# A helical minibinder against Shewanella FliT

The target was FliT from Shewanella, the flagellar biosynthesis chaperone for FliD.

Target sequence: MHHSQINTQNVVSTLDSLNEQMNEIIRQVTTLSIDNENIDFLVLKLQEFVGQRQLLLEALVADEQFVDRDYLQLQFSLTQACTEKANVFLLDRQALLHAGSNSQRHINVYKSIDANR

Starting binder: MKRSKRIRKLLKKAEKKIKKAKKWFEEAFKKDKKGNPETIIEIYKILGKVYFKIDEEILKEALEELEEEKKK

Predicted structure:
Amino acid sequence: MHHSQINTQNVVSTLDSLNEQMNEIIRQVTTLSIDNENIDFLVLKLQEFVGQRQLLLEALVADEQFVDRDYLQLQFSLTQACTEKANVFLLDRQALLHAGSNSQRHINVYKSIDANR
Amino acid sequence: MKRSKRIRKLLKKAEKKIKKAKKWFEEAFKKDKKGNPETIIEIYKILGKVYFKIDEEILKEALEELEEEKKK
Repeated sequence: MHHSQINTQNVVSTLDSLNEQMNEIIRQVTTLSIDNENIDFLVLKLQEFVGQRQLLLEALVADEQFVDRDYLQLQFSLTQACTEKANVFLLDRQALLHAGSNSQRHINVYKSIDANR
Repeated sequence: MKRSKRIRKLLKKAEKKIKKAKKWFEEAFKKDKKGNPETIIEIYKILGKVYFKIDEEILKEALEELEEEKKK
């Protein structure tokens, strides 16, 4: 019958919702100040959504009846975007951490900005 | 027909890596619950280098398998 397609539609709908929620959390974490008290909660929710998304992606890939190449390509592109956002965030936060523990680096950044005038 | 042995192997590898990543996440979060930048960096390393990369690998393999089936 069509139980596999109904279950697959639920998986697709849930993945779409998880992608939206993940993107919103990533946006919030990226724009909030480092000392914002809500970051711990947002990061916990982000890990939870990423884990749920991973399980659903595994279910789609394991489903031999799911042959929608366009949807798999969409999810691949969305995942690559998430990877890039995580890498950019990592580089930003690593730079802030190094600037905090090395005040000479922080001073050099200011000097570089002045020179570009 | 049946998803390839390569995909089943990748899914088993993914399960092991995710289990380790969950443990790594929990240990990092227990050490510092104040939103410390070092903790946030570790969490994003786990998300980017483990979770999203695993997702990319299994999706890429499934796309390649569908393309190979089309050529048969």

The 72-residue binder had two helices. Its second lay along a largely nonpolar target surface running from V43, L46 and F89 past V50 to L57 and F76, while its first reached target Q47, Q54, E58 and the loop around D63. Structures and effects on binding were all computed, and none was measured. Each variant altered the incumbent, the best binder up to that point, and was compared with it.

## 1. Positions 2 and 29

The binder received K to N at position 2 and F to I at position 29. K2 had grazed target E64, and F29 had rested on target L44. Binding was predicted to be essentially unchanged, and the starting design remained the incumbent. N2 found no lasting partner and I29 only brushed target V43, suggesting that neither original contact mattered much.

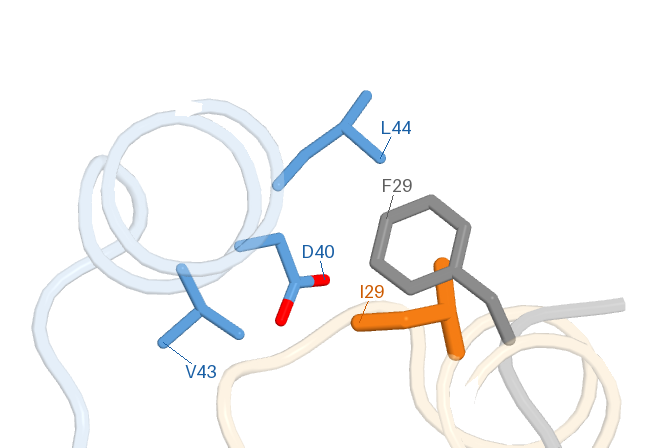
F to I at position 29 near target D40, V43 and L44, with the old side chain gray, the new one orange and target residues blue. Each close-up shows one of several predicted models, with close polar atoms joined by dashes; the description keeps to bonds found in a majority of the models.

## 2. Positions 42, 55 and 56

This variant combined E to Q at position 42, D to Q at position 55 and E to L at position 56. E42 had no regular partner, D55 formed a salt bridge with target R53, and E56 lay against target F76, T79 and Q80 while hydrogen-bonding to T83.

The combination was predicted to strengthen binding and became the incumbent. Q42 stayed free, but Q55 hydrogen-bonded to target R53, Q54 and the V50 backbone. L56 kept the packing without the T83 bond, and binder Y51 reached target Q54. A longer amide at 55 and a nonpolar group beside target F76 may both have contributed.

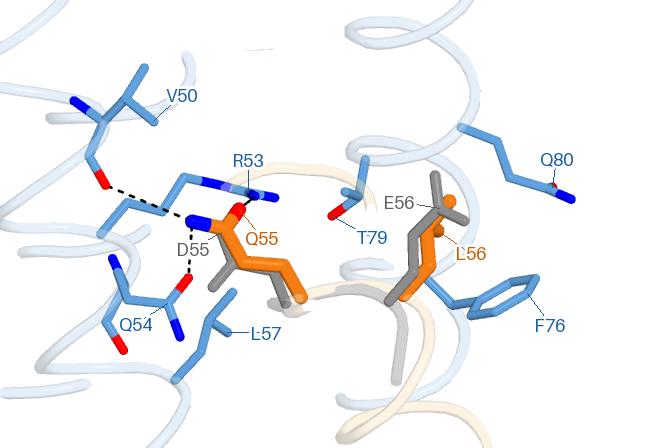
D to Q at position 55 and E to L at position 56, with target V50, R53, Q54, L57, F76, T79 and Q80.

## 3. Positions 29 and 44

Next came F to P at position 29 and Y to F at position 44. F29 had touched target L44, and Y44 sat among target V29, L46, A86, F89 and L90. The pair was computed to be neutral and was not kept. P29 lost contact, whereas F44 retained the tyrosine's neighbors, so the hydroxyl appeared dispensable.

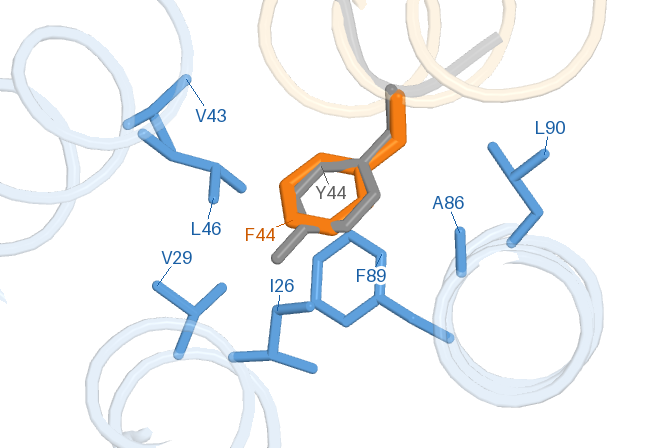
Y to F at position 44, with target V29, L46, A86, F89 and L90.

## 4. Positions 38, 45 and 52

The replacements were E to A at position 38, K to R at position 45 and F to L at position 52. E38 had skimmed target L97, K45 lay on target L90, and F52 contacted target M22, V50, T79 and C82.

Together they were expected to hurt binding and were dropped. A38 met target H106 and R45 added a salt bridge to target D114, but L52 touched only target C82 and T83. Leucine probably underfilled the pocket that had held the ring.

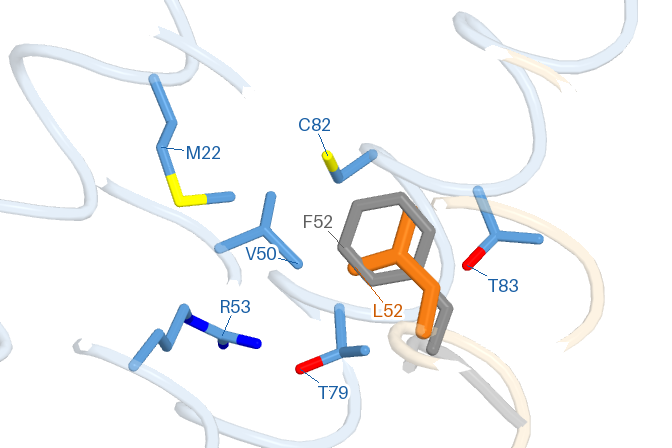
F to L at position 52, with target M22, V50, T79, C82 and T83.

## 5. Positions 47, 58 and 66

This variant carried L to K at position 47, I to Q at position 58 and L to I at position 66. On the target, L47 had covered L46 and V50, I58 had covered L57, E58 and V61, and L66 had met V67 and R69.

Predicted binding weakened sharply, so the incumbent stood. K47 moved to target Q47, Q58 hydrogen-bonded to target Q54, and I66 kept only target V67. Withdrawing nonpolar cover from the target's leucines and valines was the likely cost.

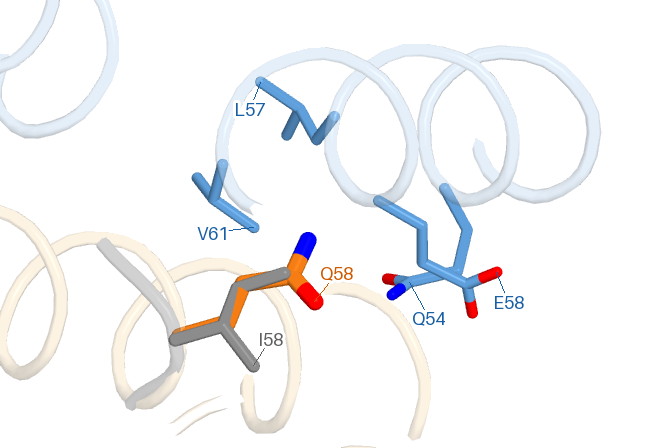
I to Q at position 58, with target Q54, L57, E58 and V61.

## 6. Positions 3, 11 and 55

Here the binder took R to E at position 3, L to F at position 11 and Q to N at position 55. R3 had hydrogen-bonded to the target backbone at V61, D63 and F66. L11 lay on target E58, and Q55 bonded to target V50, R53 and Q54.

The set was computed to be strongly unfavorable and was discarded. No reliable binding arrangement emerged, leaving no new contacts to interpret. Glutamate cannot donate arginine's hydrogen bonds and asparagine has less reach than glutamine, but the cause remained unresolved.

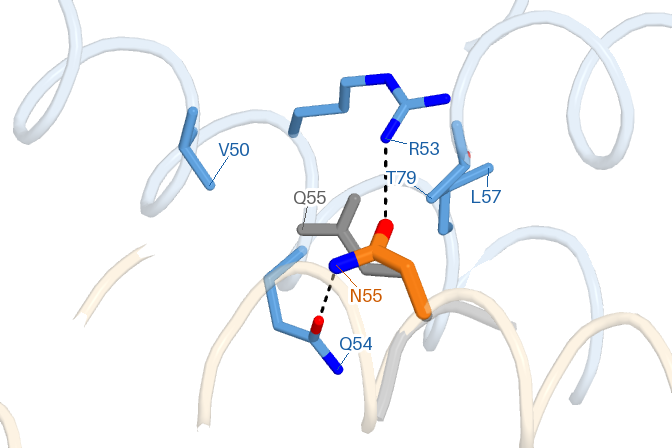
Q to N at position 55, with target V50, R53, Q54 and L57.

## 7. Positions 42 and 49

Q to N at position 42 accompanied K to Y at position 49. Neither original residue had a persistent target partner. The variant was predicted to diminish binding and was set aside. N42 remained free, while Y49 leaned on and hydrogen-bonded to target N87. These contacts did not explain the decline.

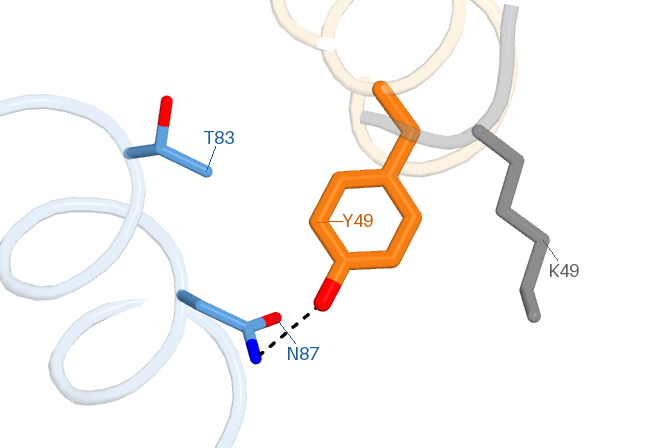
K to Y at position 49 near target T83 and N87, with the old binder superimposed on the new pose.

## 8. Positions 11, 34 and 56

The replacements were L to R at position 11, K to Q at position 34 and L to A at position 56. L11 had touched target E58, K34 had grazed target D40, and L56 had spanned target F76, T79 and Q80.

Binding was predicted to weaken, and the incumbent stayed. R11 formed a salt bridge with target E58 and Q34 changed little, but A56 reached only target F76. Binder Y51 also left target Q54. Lost packing may have outweighed the new ion pair.

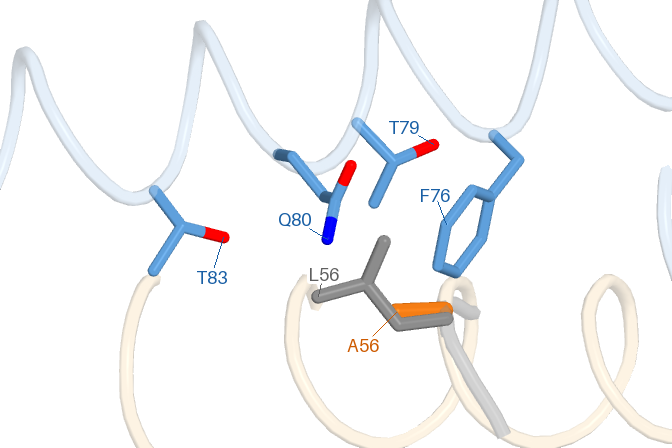
L to A at position 56, with target F76, T79 and Q80.

## 9. Positions 3 and 11

R to M at position 3 was paired with L to R at position 11. R3 had gripped the backbone around target D63, and L11 had rested on target E58. This was expected to hurt binding and was not adopted. M3 merely touched target A62, and binder I58 lost target L57 and E58. R11 again bridged to target E58, evidently without making up for the missing backbone bonds and packing.

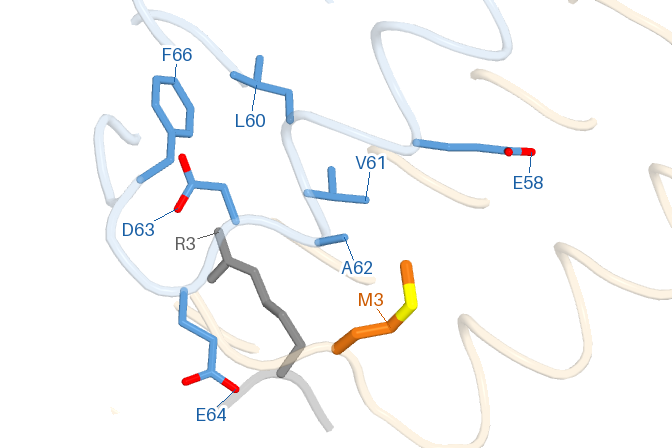
R to M at position 3, with target V61, A62, D63 and F66.

## 10. Positions 36, 46 and 49

This variant introduced N to D at position 36, I to T at position 46 and K to Q at position 49, all sites without stable target contacts. The result was computed to be unfavorable and was dropped. The new residues were equally unengaged, so contacts offered no explanation. A more negative charge or a less stable binder helix was a possible cause.

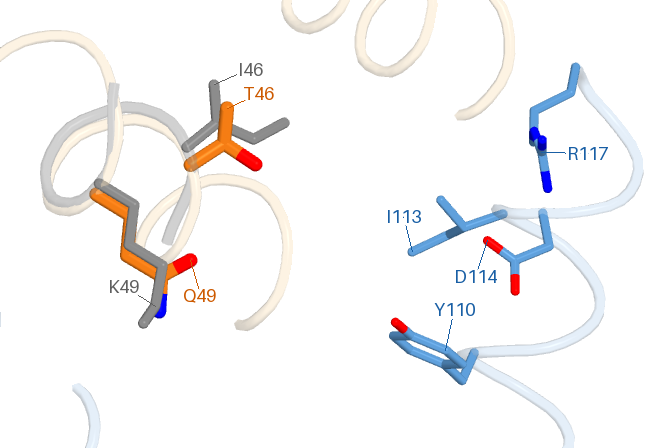
K to Q at position 49 and I to T at position 46, with target Y110, I113, D114 and R117.

## 11. Positions 25, 41 and 60

The binder received F to V at position 25, I to V at position 41 and K to R at position 60. On the target, F25 had met Q47, I41 had contacted L90, R93, Q94 and L97, and K60 had skimmed F76.

These were predicted to diminish binding and went no further. V25 kept target Q47 and R60 settled against target F76, but V41 no longer reached target Q94 or L97. The shorter side chain may have loosened this end of the interface.

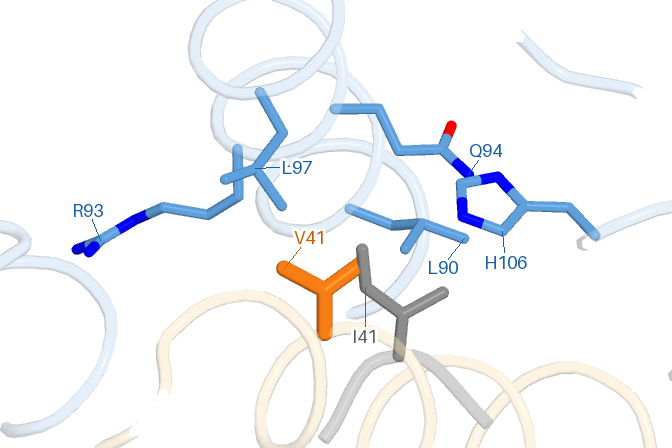
I to V at position 41, with target L90, R93, Q94 and L97.

## 12. Positions 45 and 63

K to R at position 45 came with L to F at position 63. K45 had lain on target L90, and L63 against target R69, L72 and Q73. Little change in binding was expected, and the incumbent was retained. R45 kept target L90, while F63 held target R69 and Q73 but lost L72. The larger ring apparently offered no better fit.

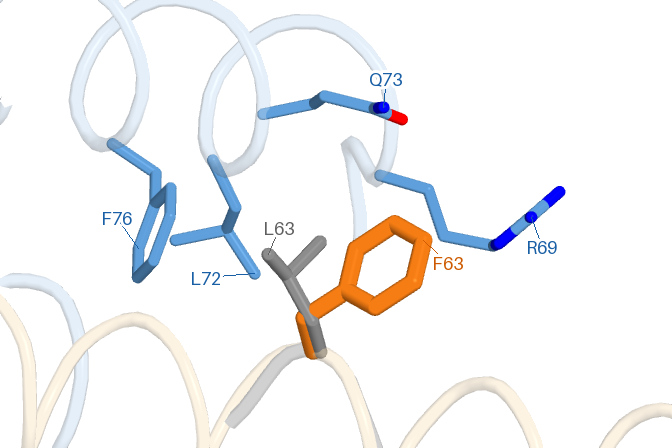
L to F at position 63, with target R69, L72, Q73 and F76.

## 13. Positions 45, 56 and 60

The replacements were K to N at position 45, L to F at position 56 and K to I at position 60. On the target, K45 had contacted L90, L56 had covered F76, T79 and Q80, and K60 had brushed F76.

The variant was predicted to weaken binding and was discarded. F56 added target T83 and I60 rested on target F76, while N45 nearly lost target L90. Reduced reach at 45 or crowding at 56 could have been responsible.

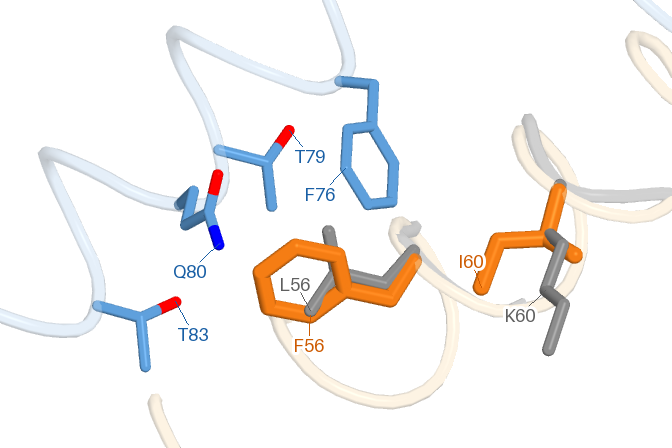
L to F at position 56 and K to I at position 60, with target F76, T79, Q80 and T83.

## 14. Positions 3, 24 and 47

This variant joined R to L at position 3, W to L at position 24 and L to I at position 47. R3 had bonded to the backbone around target D63, W24 had no steady partner, and L47 had covered target L46 and V50.

The computed effect was negligible, leaving the incumbent in place. L3 touched target A62, L24 stayed free, and I47 kept its nonpolar partners while adding target Q47. The backbone of binder M1 now hydrogen-bonded to that of target D63 and F66, perhaps substituting for the arginine.

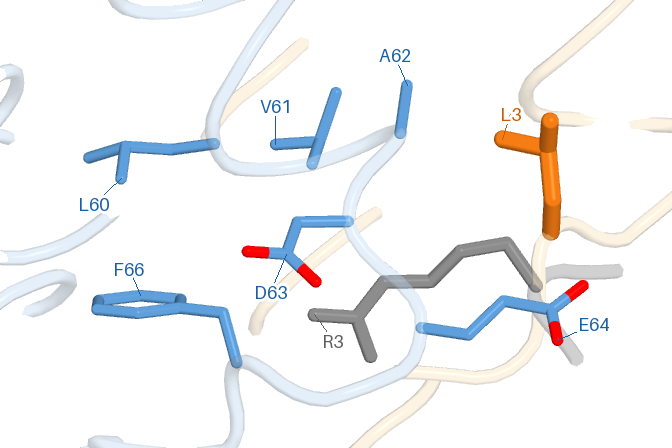
R to L at position 3, with target V61, A62, D63 and F66.

## 15. Positions 11 and 45

L to I at position 11 was combined with K to M at position 45. L11 had touched target E58, and K45 had touched target L90. The pair was predicted to boost binding and became the incumbent.

I11 kept its partner, while M45 nestled among target L46, A86, F89 and L90, a patch earlier occupied by binder Y44. The binder shifted: its W24 reached target Y110 and its E38 formed a salt bridge with target R93, while its F25 and F29 lost their contacts. Burial of the flexible, uncharged methionine was a plausible cause, although it was not tested alone.

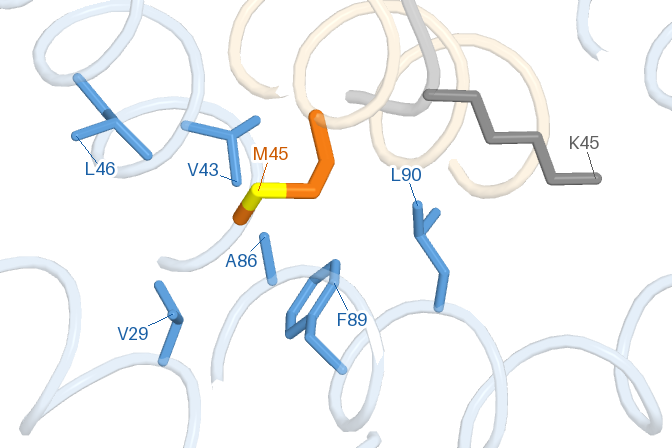
K to M at position 45 among target L46, A86, F89 and L90, with the old binder superimposed on the new pose.

## 16. Positions 44 and 63

Next came Y to R at position 44 and L to I at position 63. Y44 now lay on target V43 and L44, and L63 on target R69, L72, Q73 and F76.

Binding was predicted to hold level, and the variant was not kept. R44 preserved the packing, adding a salt bridge to target D40 and a hydrogen bond to target Q47. I63 lost target F76. Position 44, now outside the nonpolar patch, seemed to tolerate charge.

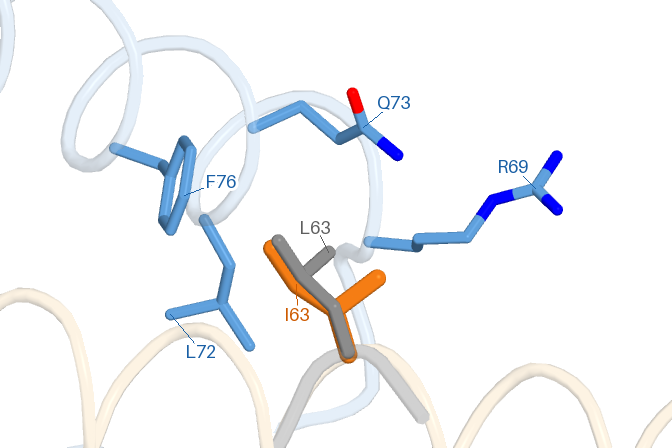
L to I at position 63, with target R69, L72, Q73 and F76.

## 17. Positions 15, 48 and 63

The binder took E to Q at position 15, G to I at position 48 and L to I at position 63. E15 had sat near the like-charged target E58, G48 had grazed target V50, and L63 had spanned target R69, L72, Q73 and F76.

The set was computed to be neutral, so the incumbent stayed. Q15 hydrogen-bonded to target E58, I48 met target L46 and Q47, and I63 again lost target F76. Binder M45 traded target L46 for V43, suggesting that packing was redistributed more than improved.

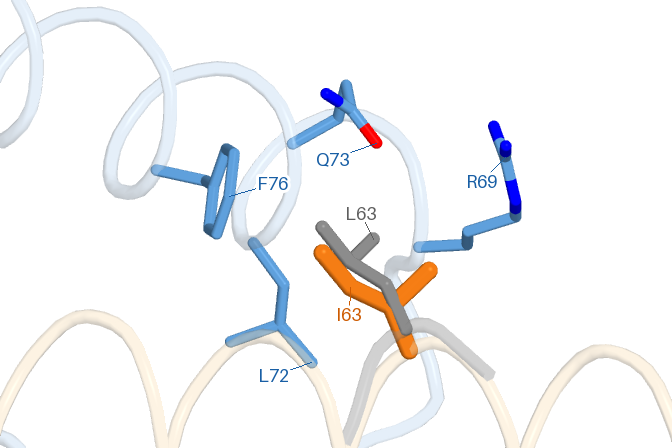
L to I at position 63, beside target R69, L72, Q73 and F76.

## 18. Positions 48 and 63

G to I at position 48 and L to I at position 63 were tried with binder E15 intact. As before, G48 had skimmed target V50 and L63 had reached from target R69 to F76.

No appreciable change in binding was predicted, and neither replacement was adopted. Both isoleucines made the same contacts as in variant 17, while binder W24 left target Y110 and I113. The matching outcomes implied that repulsion between binder E15 and target E58 cost little.

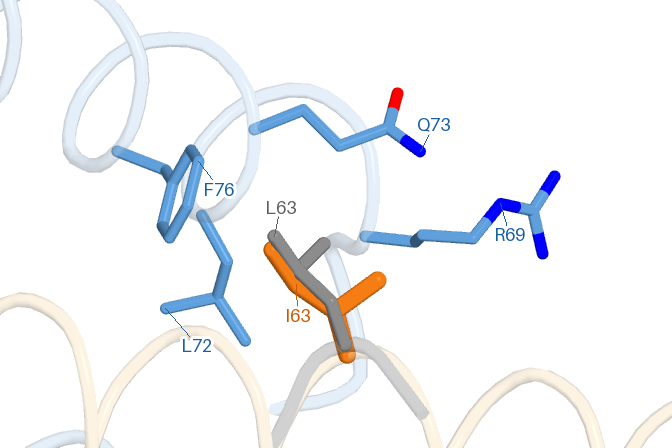
L to I at position 63, alongside target R69, L72, Q73 and F76.

## 19. Positions 38, 41 and 67

The replacements were E to L at position 38, I to L at position 41 and E to K at position 67. E38 and E67 had formed salt bridges with target R93 and R69, respectively. I41 had contacted target I39, D40, V43, F89 and R93.

This variant was expected to hurt binding and was dropped. L38 lay on target I34 and L96, L41 lost target F89 and R93, and K67 scarcely reached target R69. The broken salt bridges and thinner packing probably shared the blame.

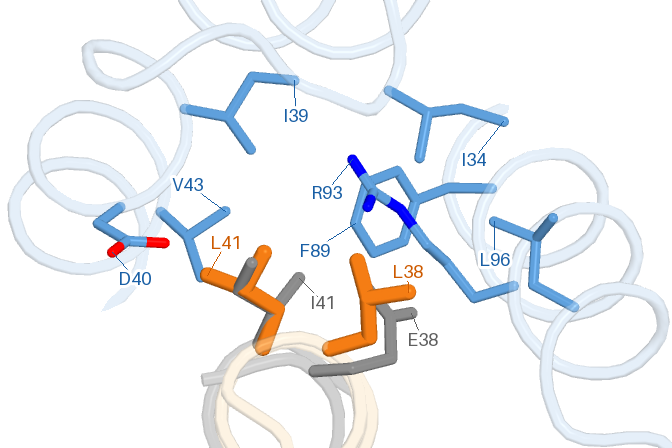
I to L at position 41 and E to L at position 38, with target I34, I39, D40, V43, F89, R93 and L96.

## What the target wanted

The best design was variant 15, which carried I11, Q42, M45, Q55 and L56. It had a confidently modelled interface and was predicted to bind far more strongly than the starting design.

Final binder: MKRSKRIRKLIKKAEKKIKKAKKWFEEAFKKDKKGNPETIIQIYMILGKVYFKIQLEILKEALEELEEEKKK

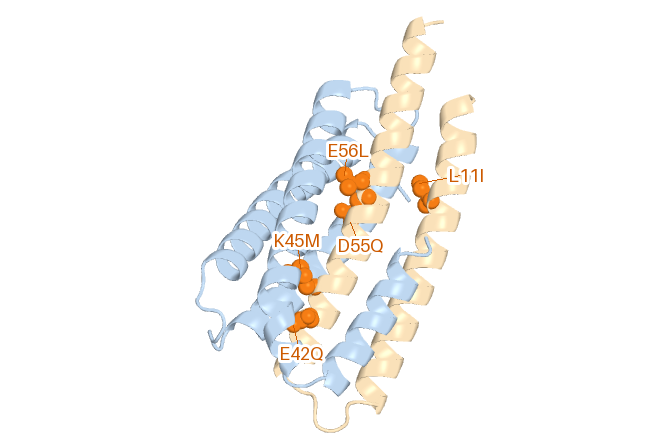
The whole final complex, with the target pale blue, the binder pale orange and side chains differing from the start shown as orange spheres.

Because replacements came in groups, preferences at individual positions remained inferences. The predictions favored a nonpolar face along the binder's second helix: isoleucine at 41, methionine at 45 against target L46 and F89, phenylalanine at 52 against target M22 and C82, and leucine at 56 against target F76. Aliphatic residues at binder 47 and 58 also appeared to suit the site.

Among polar groups, the predictions favored glutamine at binder 55 for target V50, R53 and Q54, hydrogen-bond donors near binder position 3 for the target's D63 loop, and glutamates at binder 38 and 67 opposite target R93 and R69. Binder positions 29, 44 and 63 tolerated change.

The choices to avoid, all seen in variants with weaker predicted binding, were smaller side chains at binder 41, 52 or 56, an aromatic ring at 56, polar residues at 47 and 58, and arginine at 11. An added salt bridge or hydrogen bond did not by itself ensure a predicted gain, particularly when nonpolar packing was lost alongside it.